Researcher: The target is a ParB/Sulfiredoxin domain-containing protein from Arcobacter ellisii: MKLDEIIILDRLRSINTDMISPLSDSIQRNGLLNPITINQNNILISGYHRYTACKELNFETILCNIVNTEDEDKMKLIEIDENLIRAELE

The starting binder is an antibody Fv: VH: EVQLVQSGAEVKKPGASVKVSCKASGYNFAASNIHWVRQAPGQGLEWMGRIYIKLDRINYAQKFQGRVTMTRDTSISTAYMELSRLRSDDTAVYYCARRRLDYWGQGTLVTVSS VL: QSVLTQPPSVSEAPRQRVTISCSGSSSNIGDYNVHWYQQLPGKAPKLLIYYDNRRAAGVSDRFSGSKSGTSASLAISGLQSEDEADYYCAAWDDSLDAWVFGGGTKLTVL

Co-folded model of the target and the binder:
């Protein structure tokens, strides 16, 4: 999936900015190990830290899982992303 | 290079409408959104609303609900903001900006005077 | 009247350091990242800092941002005359369902 085709809603809660640099370092060494999650309309559901790290690394594409949902629950998105950040750093 | 180029300055009478255009280049317009922000002379920035281009999903600031219409034409990478029933306190520079307000157009001065 | 509170003006001598505060609430800065904009006279705003503390492309490392609780701060070191501008903080506000700005801070380099 091309990074520039992913739609980011303004209602995404605070990202942990301290995680972006270590995440970028890991992705640069190891590639993206855990795909981000988008819906059928290319709206980002989970993985905003990984999306941001890949974008700052100037990646053109990113691995994605697609789920069929119109539910954009911010609390779920933040929680899922934080767990996968930890997995990516390991 | 990301660019947002707006239509030229306008002078309107109270009660009229104005439609400002914002032409985007250098990025995937359809996958992004466009915000409209205004600034009255000597004043701060005021968010008017945003349109997600591909989704055609729009959010208007409550102050402008009922007077503002945001549209787009993806075939020419252009967003539009129309403000109706103008009054003198609508005199301002109107800016378009890309997602998260990261790139801004040059601004369009709209002067409302009788 | 602005949702986010900034001092109306700050001033400092060349080559010194200045900070600009931005105070909000749990519905905005408490839950959402802060972004900072520079507006030179007669120009459109320009992004300086995004996600609280990350510099936009091409922005000097003299500019830095931080956030604690419901407050944020922009710091400018090594002040230069070209830094004279208005500075705005911004964040999403969940209760208003809108982007909100500070009232702006005019920086003067004396």
């Amino acid at each position: 999936m091309k990074l520039d085709e992913i739609i980011i809603l303004d209602r995404l809660r605070s990202i942990n900015t301290d995680m972006i640099s270590p995440l970028s370092d890991s992705i640069q060494r190891n590639g993206l190990l855990n795909p981000i999650t988008i819906n059928q309309n290319n709206i980002l559901i989970s993985g905003y830290h990984r999306y941001t790290a890949c974008k700052e690394l100037n990646f053109e594409t990113i691995l994605c899982n697609i789920v069929n949902t119109e539910d954009e629950d911010k609390m779920k998105l933040i929680e899922i992303d934080e767990n996968l950040i930890r997995a990516e750093l390991e | 290079e990301v660019q947002l180029v707006q239509s030229g300055a306008e002078v309107k009478k109270p009660g009229a409408s104005v439609k400002v255009s914002c032409k985007a280049s250098g990025y995937n317009f359809a996958a992004s959104n466009i915000h409209w922000v205004r600034q009255a002379p000597g004043q701060g920035l005021e968010w008017m609303g945003r349109i997600y281009i591909k989704l055609d999903r729009i959010n208007y600031a409550q102050k402008f609900q009922g007077r503002v219409t945001m549209t787009r034409d993806t075939s020419i990478s252009t967003a539009y903001m129309e403000l109706s029933r103008l009054r003198s306190d609508d005199t301002a520079v109107y800016y378009c900006a890309r997602r998260r307000l990261d790139y801004w157009g040059q601004g369009t001065l709209v002067t409302v005077s009788s | 009247q602005s949702v986010l509170t900034q001092p109306p003006s700050v001033s400092e001598a060349p080559r010194q350091r200045v900070t600009i505060s931005c105070s909000g609430s749990s519905s905005n800065i408490g839950d959402y990242n802060v972004h900072w904009y520079q507006q030179l006279p007669g120009k459109a705003p320009k992004l300086l800092i995004y996600y609280d503390n990350r510099r936009a492309a091409g922005v000097s490392d003299r500019f830095s941002g931080s956030k604690s609780g419901t407050s944020a701060s922009l710091a400018i070191s090594g002040l230069q005359s070209e830094d004279e501008a208005d500075y705005y903080c911004a964040a999403w506000d969940d209760s208003l369902d809108a982007w909100v700005f500070g009232g702006g801070t005019k920086l003067t380099v004396l």

Where do they meet?

Modeller: Mostly along target residues 4 to 17. Antibody residues carry H: or L: for heavy or light, numbered sequentially along each chain; target residues have no prefix. The heavy chain covers Asp4, Glu5, Ile7 and Leu9, both chains meet Asp10, and the light chain follows Arg11 to Ile15 and reaches Tyr48 and Glu56. All structures and effects on binding here are computed rather than measured.

Researcher: What does L:p.Tyr51Asp in CDR-L2 do?

Modeller: It is predicted to improve binding, and the variant becomes the parent, the design on which further mutations build. Tyrosine lies against Ile15, Tyr48 and Thr52; aspartate gives up most of that packing but still hydrogen-bonds to Tyr48. H:Arg99 gains a bond to the Ile6 backbone, while CDR-L1 loses some to Ser14 and Ile15. This trade does not clearly explain the gain.

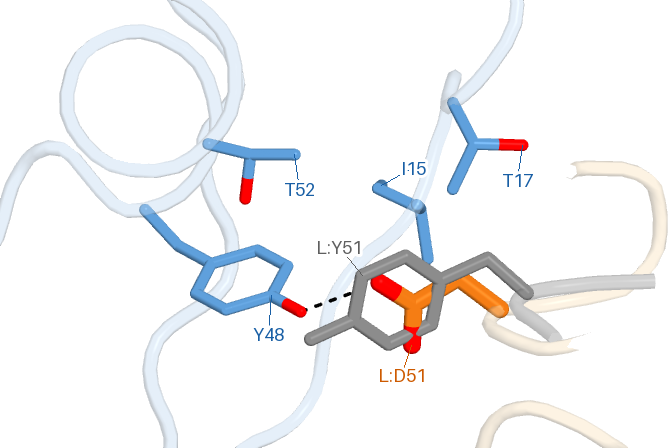
L:p.Tyr51Asp near Ile15, Tyr48 and Thr52, with the old side chain gray, the new one orange and target residues blue. The close-ups each come from a single predicted structure, whose polar contacts are dashed; only those that persist from model to model count as bonds in the text.

Researcher: And H:p.Arg57Gly in CDR-H2?

Modeller: Predicted affinity decreases, so the parent stays. Glycine cannot replace the salt bridge to Glu72 and may also loosen the loop. A new contact between H:Arg100 and Ile8 apparently does not compensate.

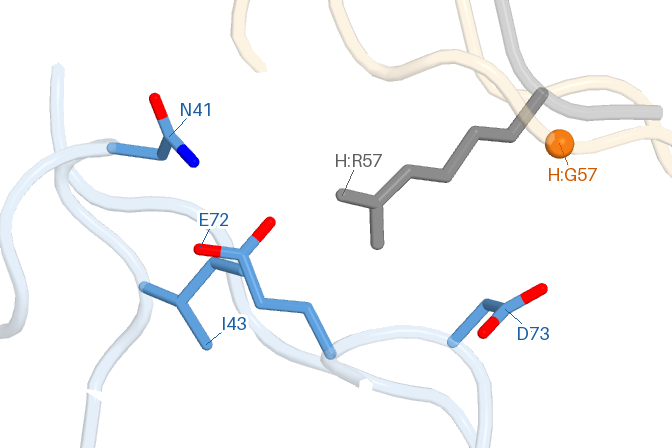
H:p.Arg57Gly near Ile43, Glu72 and Asp73.

Researcher: What about H:p.Ala31Asn + H:p.Arg100Lys + L:p.Asp94Glu, across CDR-H1, CDR-H3 and CDR-L3?

Modeller: This step is predicted to impair binding greatly and is dropped. H:Asn31 still meets Glu5, H:Lys100 remains peripheral, and L:Glu94 gains a salt bridge to Lys74. However, the H:Asn28 bond to the Asp4 backbone, the H:Arg57 bridge to Glu72 and the L:Tyr32 contact with Leu12 disappear. These indirect losses may matter, but no single mutation can be blamed.

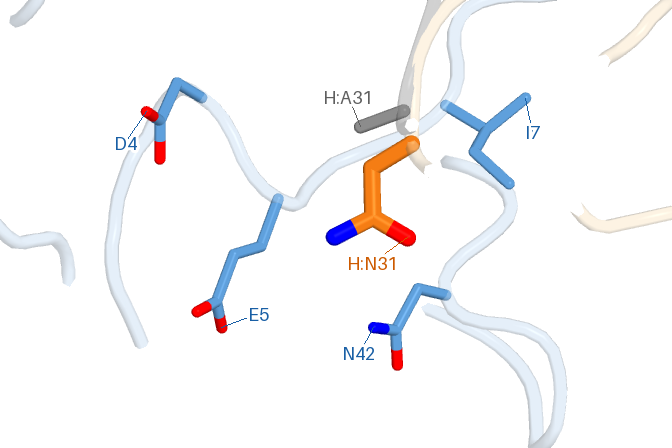
H:p.Ala31Asn beside Asp4, Glu5 and Ile7.

Researcher: How does L:p.Asp52Leu in CDR-L2 fare?

Modeller: Predicted binding is essentially unchanged, and aspartate stays. It only grazes Thr17, and leucine finds no lasting partner, which suggests a position with little to contribute. L:Asp94 gains a salt bridge to Arg11 without evident benefit.

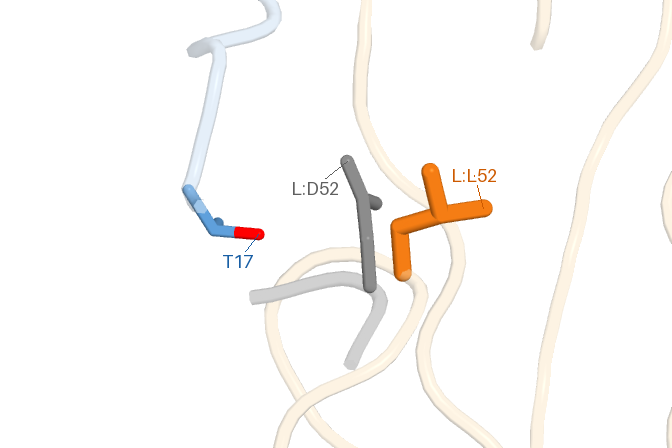
L:p.Asp52Leu near Thr17.

Researcher: And L:p.Tyr32Phe + L:p.Tyr50His + L:p.Asp51Tyr, in CDR-L1, the framework and CDR-L2?

Modeller: Together they are predicted to diminish binding, so none is kept. L:Phe32 preserves the packing along Arg11 to Arg13, and L:Tyr51 regains Ile15, but L:His50 loses the hydrogen bond to Glu56. CDR-L1 recovers bonds to Ser14 and Ile15, while H:Arg99 loses those to Ile6 and the target's Tyr51. The individual effects cannot be separated.

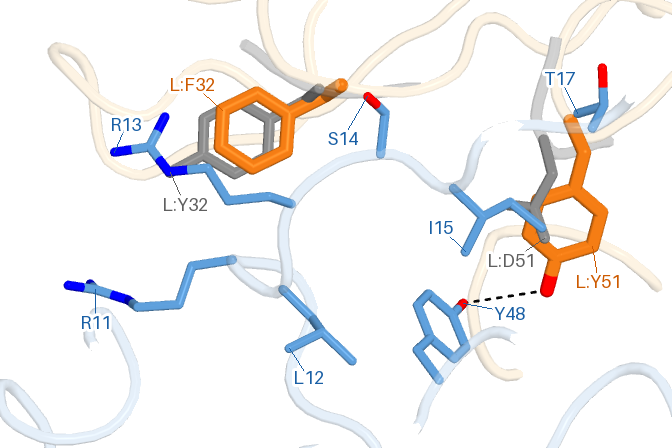
L:p.Tyr32Phe + L:p.Asp51Tyr with Arg11 to Ile15 and Tyr48.

Researcher: What happens with H:p.Asn33Trp + H:p.Leu55Gln + L:p.Trp99His, in CDR-H1, CDR-H2 and CDR-L3?

Modeller: Predicted affinity decreases sharply, and the parent stands. The variant cannot be placed reliably, so its contacts are unknown. In the parent, H:Asn33 sits near Ile8 and Asp10, H:Leu55 rests against Ile7 and Ile43, and L:Trp99 holds Asp10. Crowding, added polarity at a hydrophobic patch and a disturbed Asp10 contact are all possible causes.

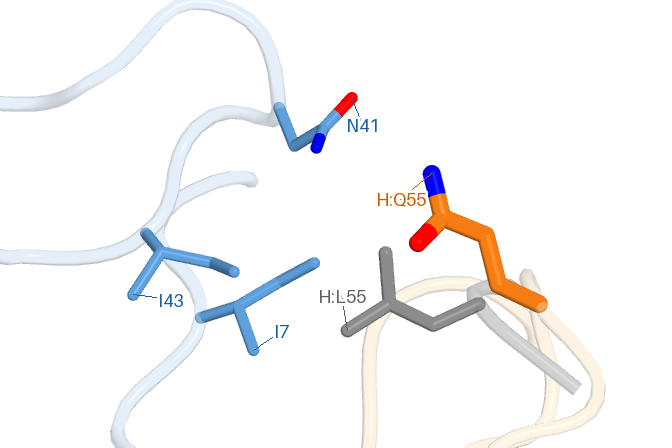
H:p.Leu55Gln laid onto the parent's pose, near Ile7, Asn41 and Ile43.

Researcher: What does L:p.Trp92His in CDR-L3 do?

Modeller: It is predicted to boost binding and is carried forward. Histidine lies against Asp10 and Arg11 just as tryptophan does, and a smaller, more polar ring may suit these charged neighbours better. L:Asp31 also regains backbone hydrogen bonds with Ser14, while H:Arg99 exchanges its bonds to Ile6 and the target's Tyr51 for contact with Ile8.

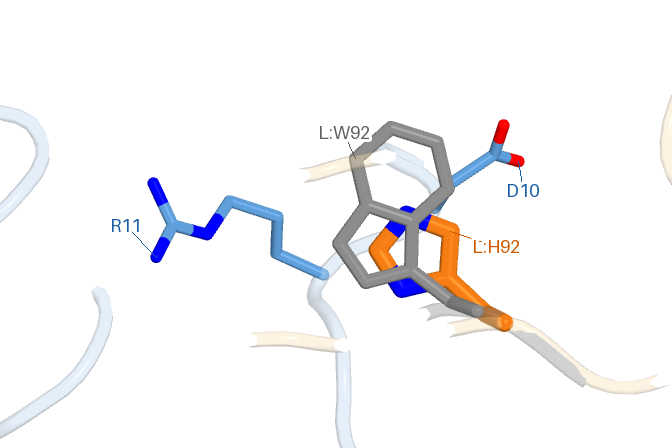
L:p.Trp92His beside Asp10 and Arg11.

Researcher: And H:p.Arg100Asp in CDR-H3?

Modeller: This reversal of charge is predicted to impair binding, so the parent keeps arginine. Arginine merely brushes Tyr48, whereas aspartate comes close to the negative Asp10, suggesting repulsion in this setting. Hydrogen bonds from L:Asp31 to Ser14 and from L:Tyr32 to the Arg11 backbone are lost too.

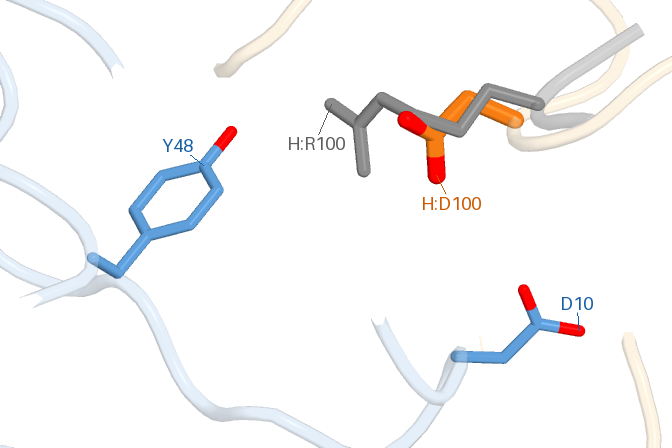
H:p.Arg100Asp near Asp10 and Tyr48.

Researcher: How about L:p.Trp99Phe in CDR-L3?

Modeller: Predicted affinity decreases, and tryptophan stays. Its indole both presses against Asp10 and donates a hydrogen bond to it. Phenylalanine has no side-chain donor and keeps neither contact, and L:His92 slips off Asp10 as well. An aromatic ring alone seems insufficient.

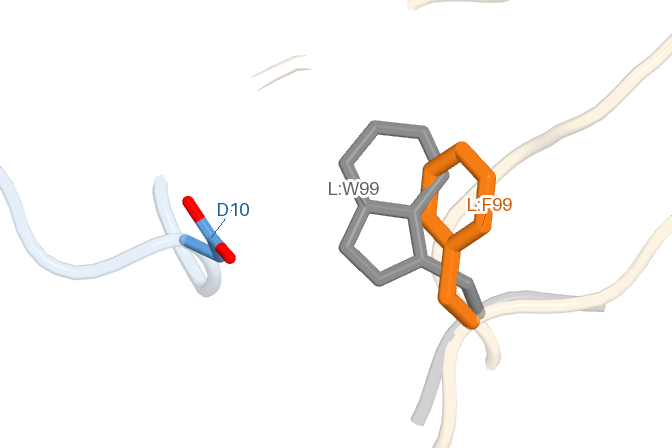
L:p.Trp99Phe beside Asp10.

Researcher: What about H:p.Arg99Asn + H:p.Arg100Asp + L:p.Asp51Tyr, in CDR-H3 and CDR-L2?

Modeller: Predicted affinity increases, and all three enter the parent. Replacing H:Arg99 gives up the Ile8 contact, and H:Asn99 and H:Asp100 only skim the target around Arg13. The restored L:Tyr51 covers Ile15 and hydrogen-bonds to Tyr48, where the parent's aspartate has little contact. H:Arg57 gains packing with Leu9, L:Tyr32 with Ser14 and L:Asn33 with Ile15, though the losses include the L:Asp31 salt bridge to Arg13.

H:Asp100, unfavorable alone, no longer sits close to Asp10. Removing both arginines may ease the approach to the positive Arg13 and make an acidic L:Asp51 less useful. That is an inference, since this step isolates none of the mutations.

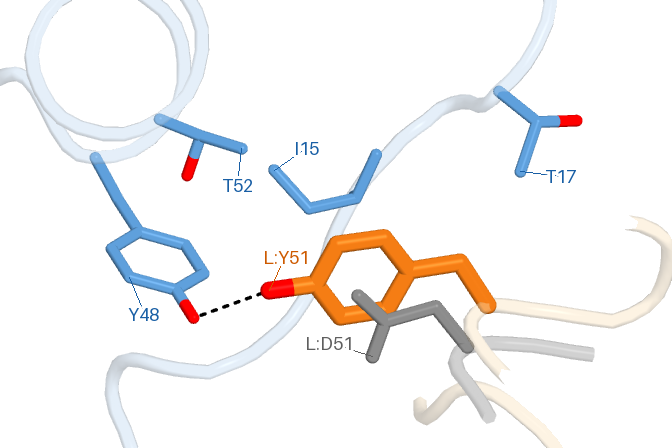
L:p.Asp51Tyr with Ile15, Thr17, Tyr48 and Thr52.

Researcher: What does H:p.Arg57Lys in CDR-H2 do?

Modeller: Predicted affinity holds about level, and arginine is retained. Lysine loses the Leu9 packing but preserves the salt bridge to Glu72. Taken with the glycine result, this suggests that a positive charge reaching Glu72 matters more than the exact side chain.

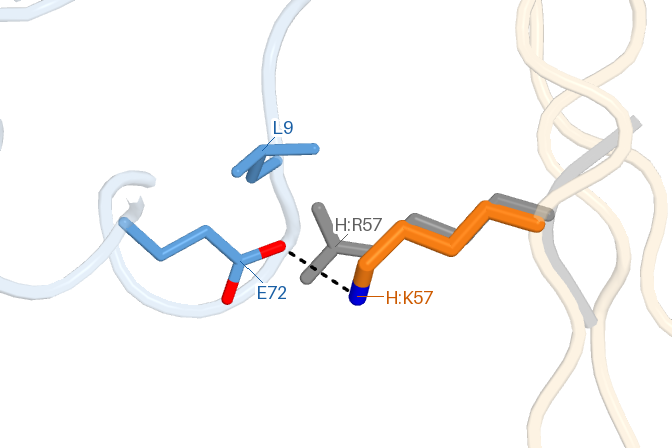
H:p.Arg57Lys with Leu9 and Glu72.

Researcher: And L:p.Asp94Phe in CDR-L3?

Modeller: It is predicted to diminish binding and is set aside. Aspartate makes only glancing contact with Arg11, and phenylalanine makes none that persists. The contacts explain little, although longer-range attraction to Arg11 may be lost.

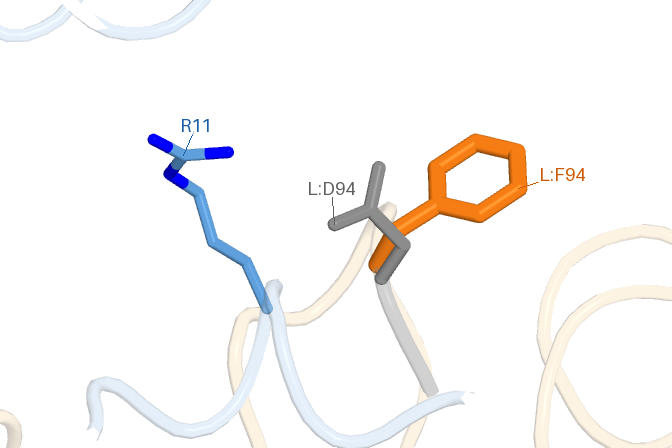
L:p.Asp94Phe near Arg11.

Researcher: How does H:p.Arg50Lys + H:p.Asp100Ile + L:p.Tyr32Phe fare, in CDR-H2, CDR-H3 and CDR-L1?

Modeller: A large decrease in predicted affinity leaves the parent in place. H:Lys50 keeps the packing and salt bridge with Asp10, while H:Ile100 loses the light contact with Arg13 and Tyr48. L:Phe32, lacking the hydroxyl, loses the bond to the Arg11 backbone and only skims the loop. Phenylalanine packs well in the earlier combination, so this loosening may depend on context. Gains elsewhere, including an L:Tyr50 bond to Glu56, do not offset the changes.

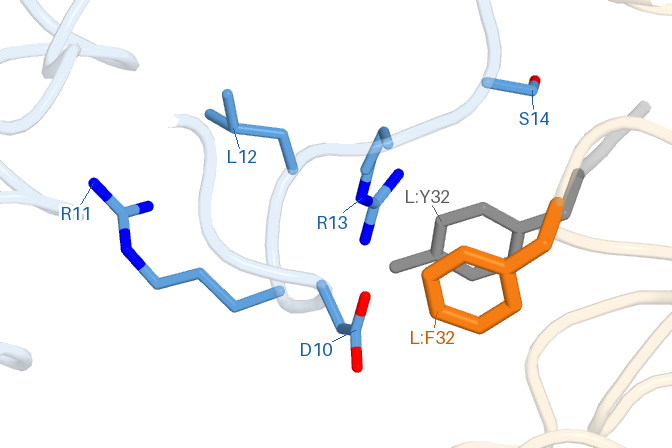
L:p.Tyr32Phe alongside Asp10 to Ser14.

Researcher: What about H:p.Asn99Tyr in CDR-H3?

Modeller: The mutation is predicted to impair binding, so asparagine stays. Tyrosine settles against Arg13, whereas asparagine only brushes Asp10 and Arg13. The added contact does not explain the decline; perhaps the loop accommodates the ring poorly.

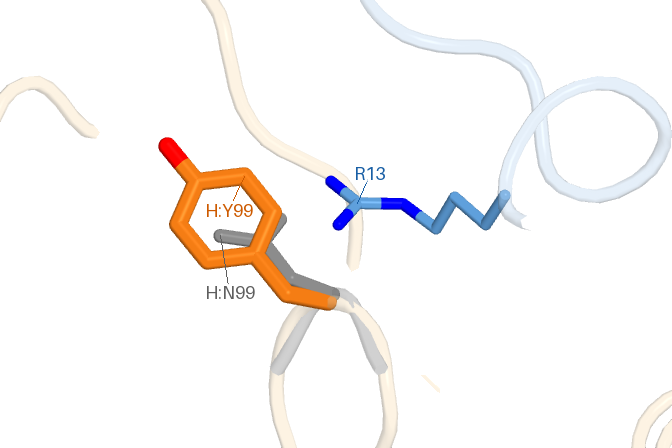
H:p.Asn99Tyr beside Arg13.

Researcher: And H:p.Ala31Ile in CDR-H1?

Modeller: Predicted affinity decreases, and alanine remains. Isoleucine extends the contact from Glu5 to Asp4 and Ile7, and H:Asn28 gains a hydrogen bond to Asp4. Covering acidic groups with a bulky nonpolar side chain may cost more in lost hydration than the packing returns.

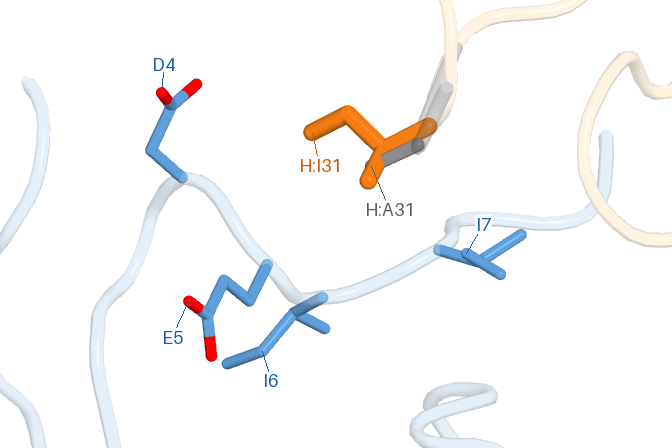
H:p.Ala31Ile alongside Asp4 to Ile7.

Researcher: What happens with H:p.Tyr52Asn + L:p.Tyr50Phe + L:p.Asp52Gly, in CDR-H2, the light framework and CDR-L2?

Modeller: The combination is predicted to diminish binding severely and is discarded. No dependable arrangement of the complex emerges. In the parent, H:Tyr52 lies against Leu9 and hydrogen-bonds to the Asp10 backbone, while L:Tyr50 scarcely reaches Glu56 and L:Asp52 has no stable partner. Losing H:Tyr52 is therefore a plausible cause, though it is not isolated.

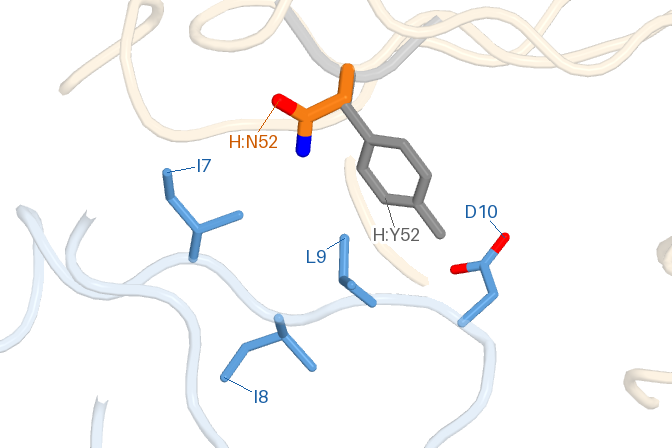
H:p.Tyr52Asn alongside Ile7 to Asp10.

Researcher: And L:p.Trp99His in CDR-L3, on its own?

Modeller: Predicted affinity decreases steeply, so tryptophan is kept. Histidine can donate a hydrogen bond, yet it loses both the bond and the packing with Asp10, probably because it lacks the indole's reach. H:Arg57 also leaves Leu9 and L:Tyr32 loses its bond to Arg11, although L:Asp31 regains its bridge to Arg13.

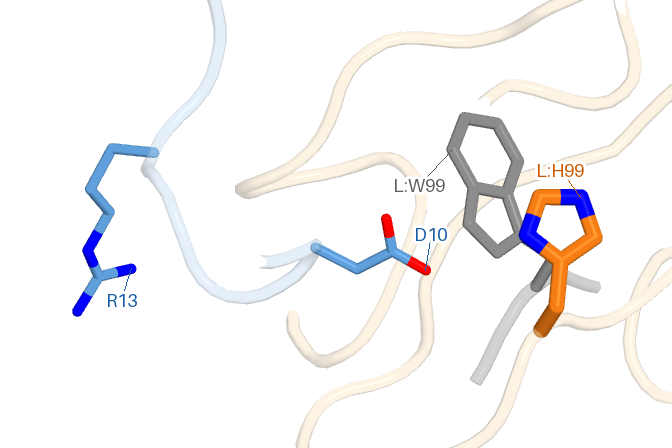
L:p.Trp99His near Asp10 and Arg13.

Researcher: Which design comes out best overall?

Modeller: The one carrying H:p.Arg99Asn + H:p.Arg100Asp + L:p.Trp92His, with L:Tyr51 back as it starts. Its predicted binding is far better than the starting antibody's, and its interface is modelled with confidence.

Its sequence is: VH: EVQLVQSGAEVKKPGASVKVSCKASGYNFAASNIHWVRQAPGQGLEWMGRIYIKLDRINYAQKFQGRVTMTRDTSISTAYMELSRLRSDDTAVYYCARNDLDYWGQGTLVTVSS VL: QSVLTQPPSVSEAPRQRVTISCSGSSSNIGDYNVHWYQQLPGKAPKLLIYYDNRRAAGVSDRFSGSKSGTSASLAISGLQSEDEADYYCAAHDDSLDAWVFGGGTKLTVL

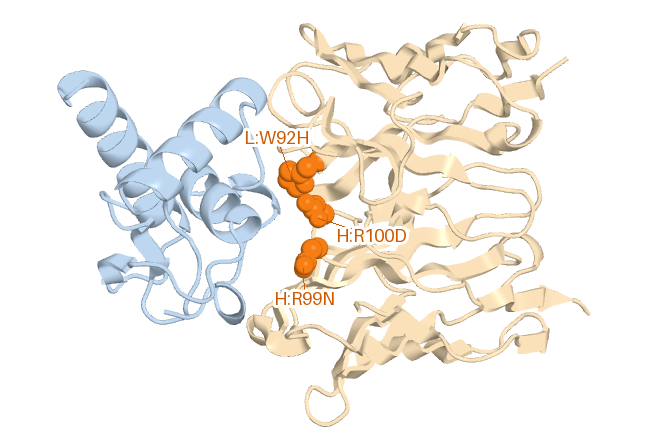
The whole final complex, with the target pale blue, the binder pale orange and side chains that differ from the start as orange spheres.

Researcher: What does this target want from a binder?

Modeller: The predictions favor surrounding Asp10 with a positive charge at H:Arg50, hydrogen bonds from H:Asn33, H:Tyr52 and L:Trp99, and a compact polar ring at L:His92. The evidence is most direct for L:Trp99 and L:His92, where single mutations isolate the effect. On one side, the favored design sets the hydrophobic H:Leu55 against Ile7 and Ile43 and pairs Glu72 with H:Arg57, where lysine serves about equally. On the other, L:Tyr32 and L:Tyr51 combine ring packing with hydrogen bonds along Arg11 to Ile15 and at Tyr48.

H:Asn99, H:Asp100 and L:Tyr51 are favored as a set, since the preference at the latter two positions reverses in other backgrounds. The predictions argue against replacing L:Trp99 with smaller rings, removing the charge opposite Glu72, or putting bulky hydrophobic or aromatic side chains in place of H:Ala31, H:Asn99 or L:Asp94, even where they add contact.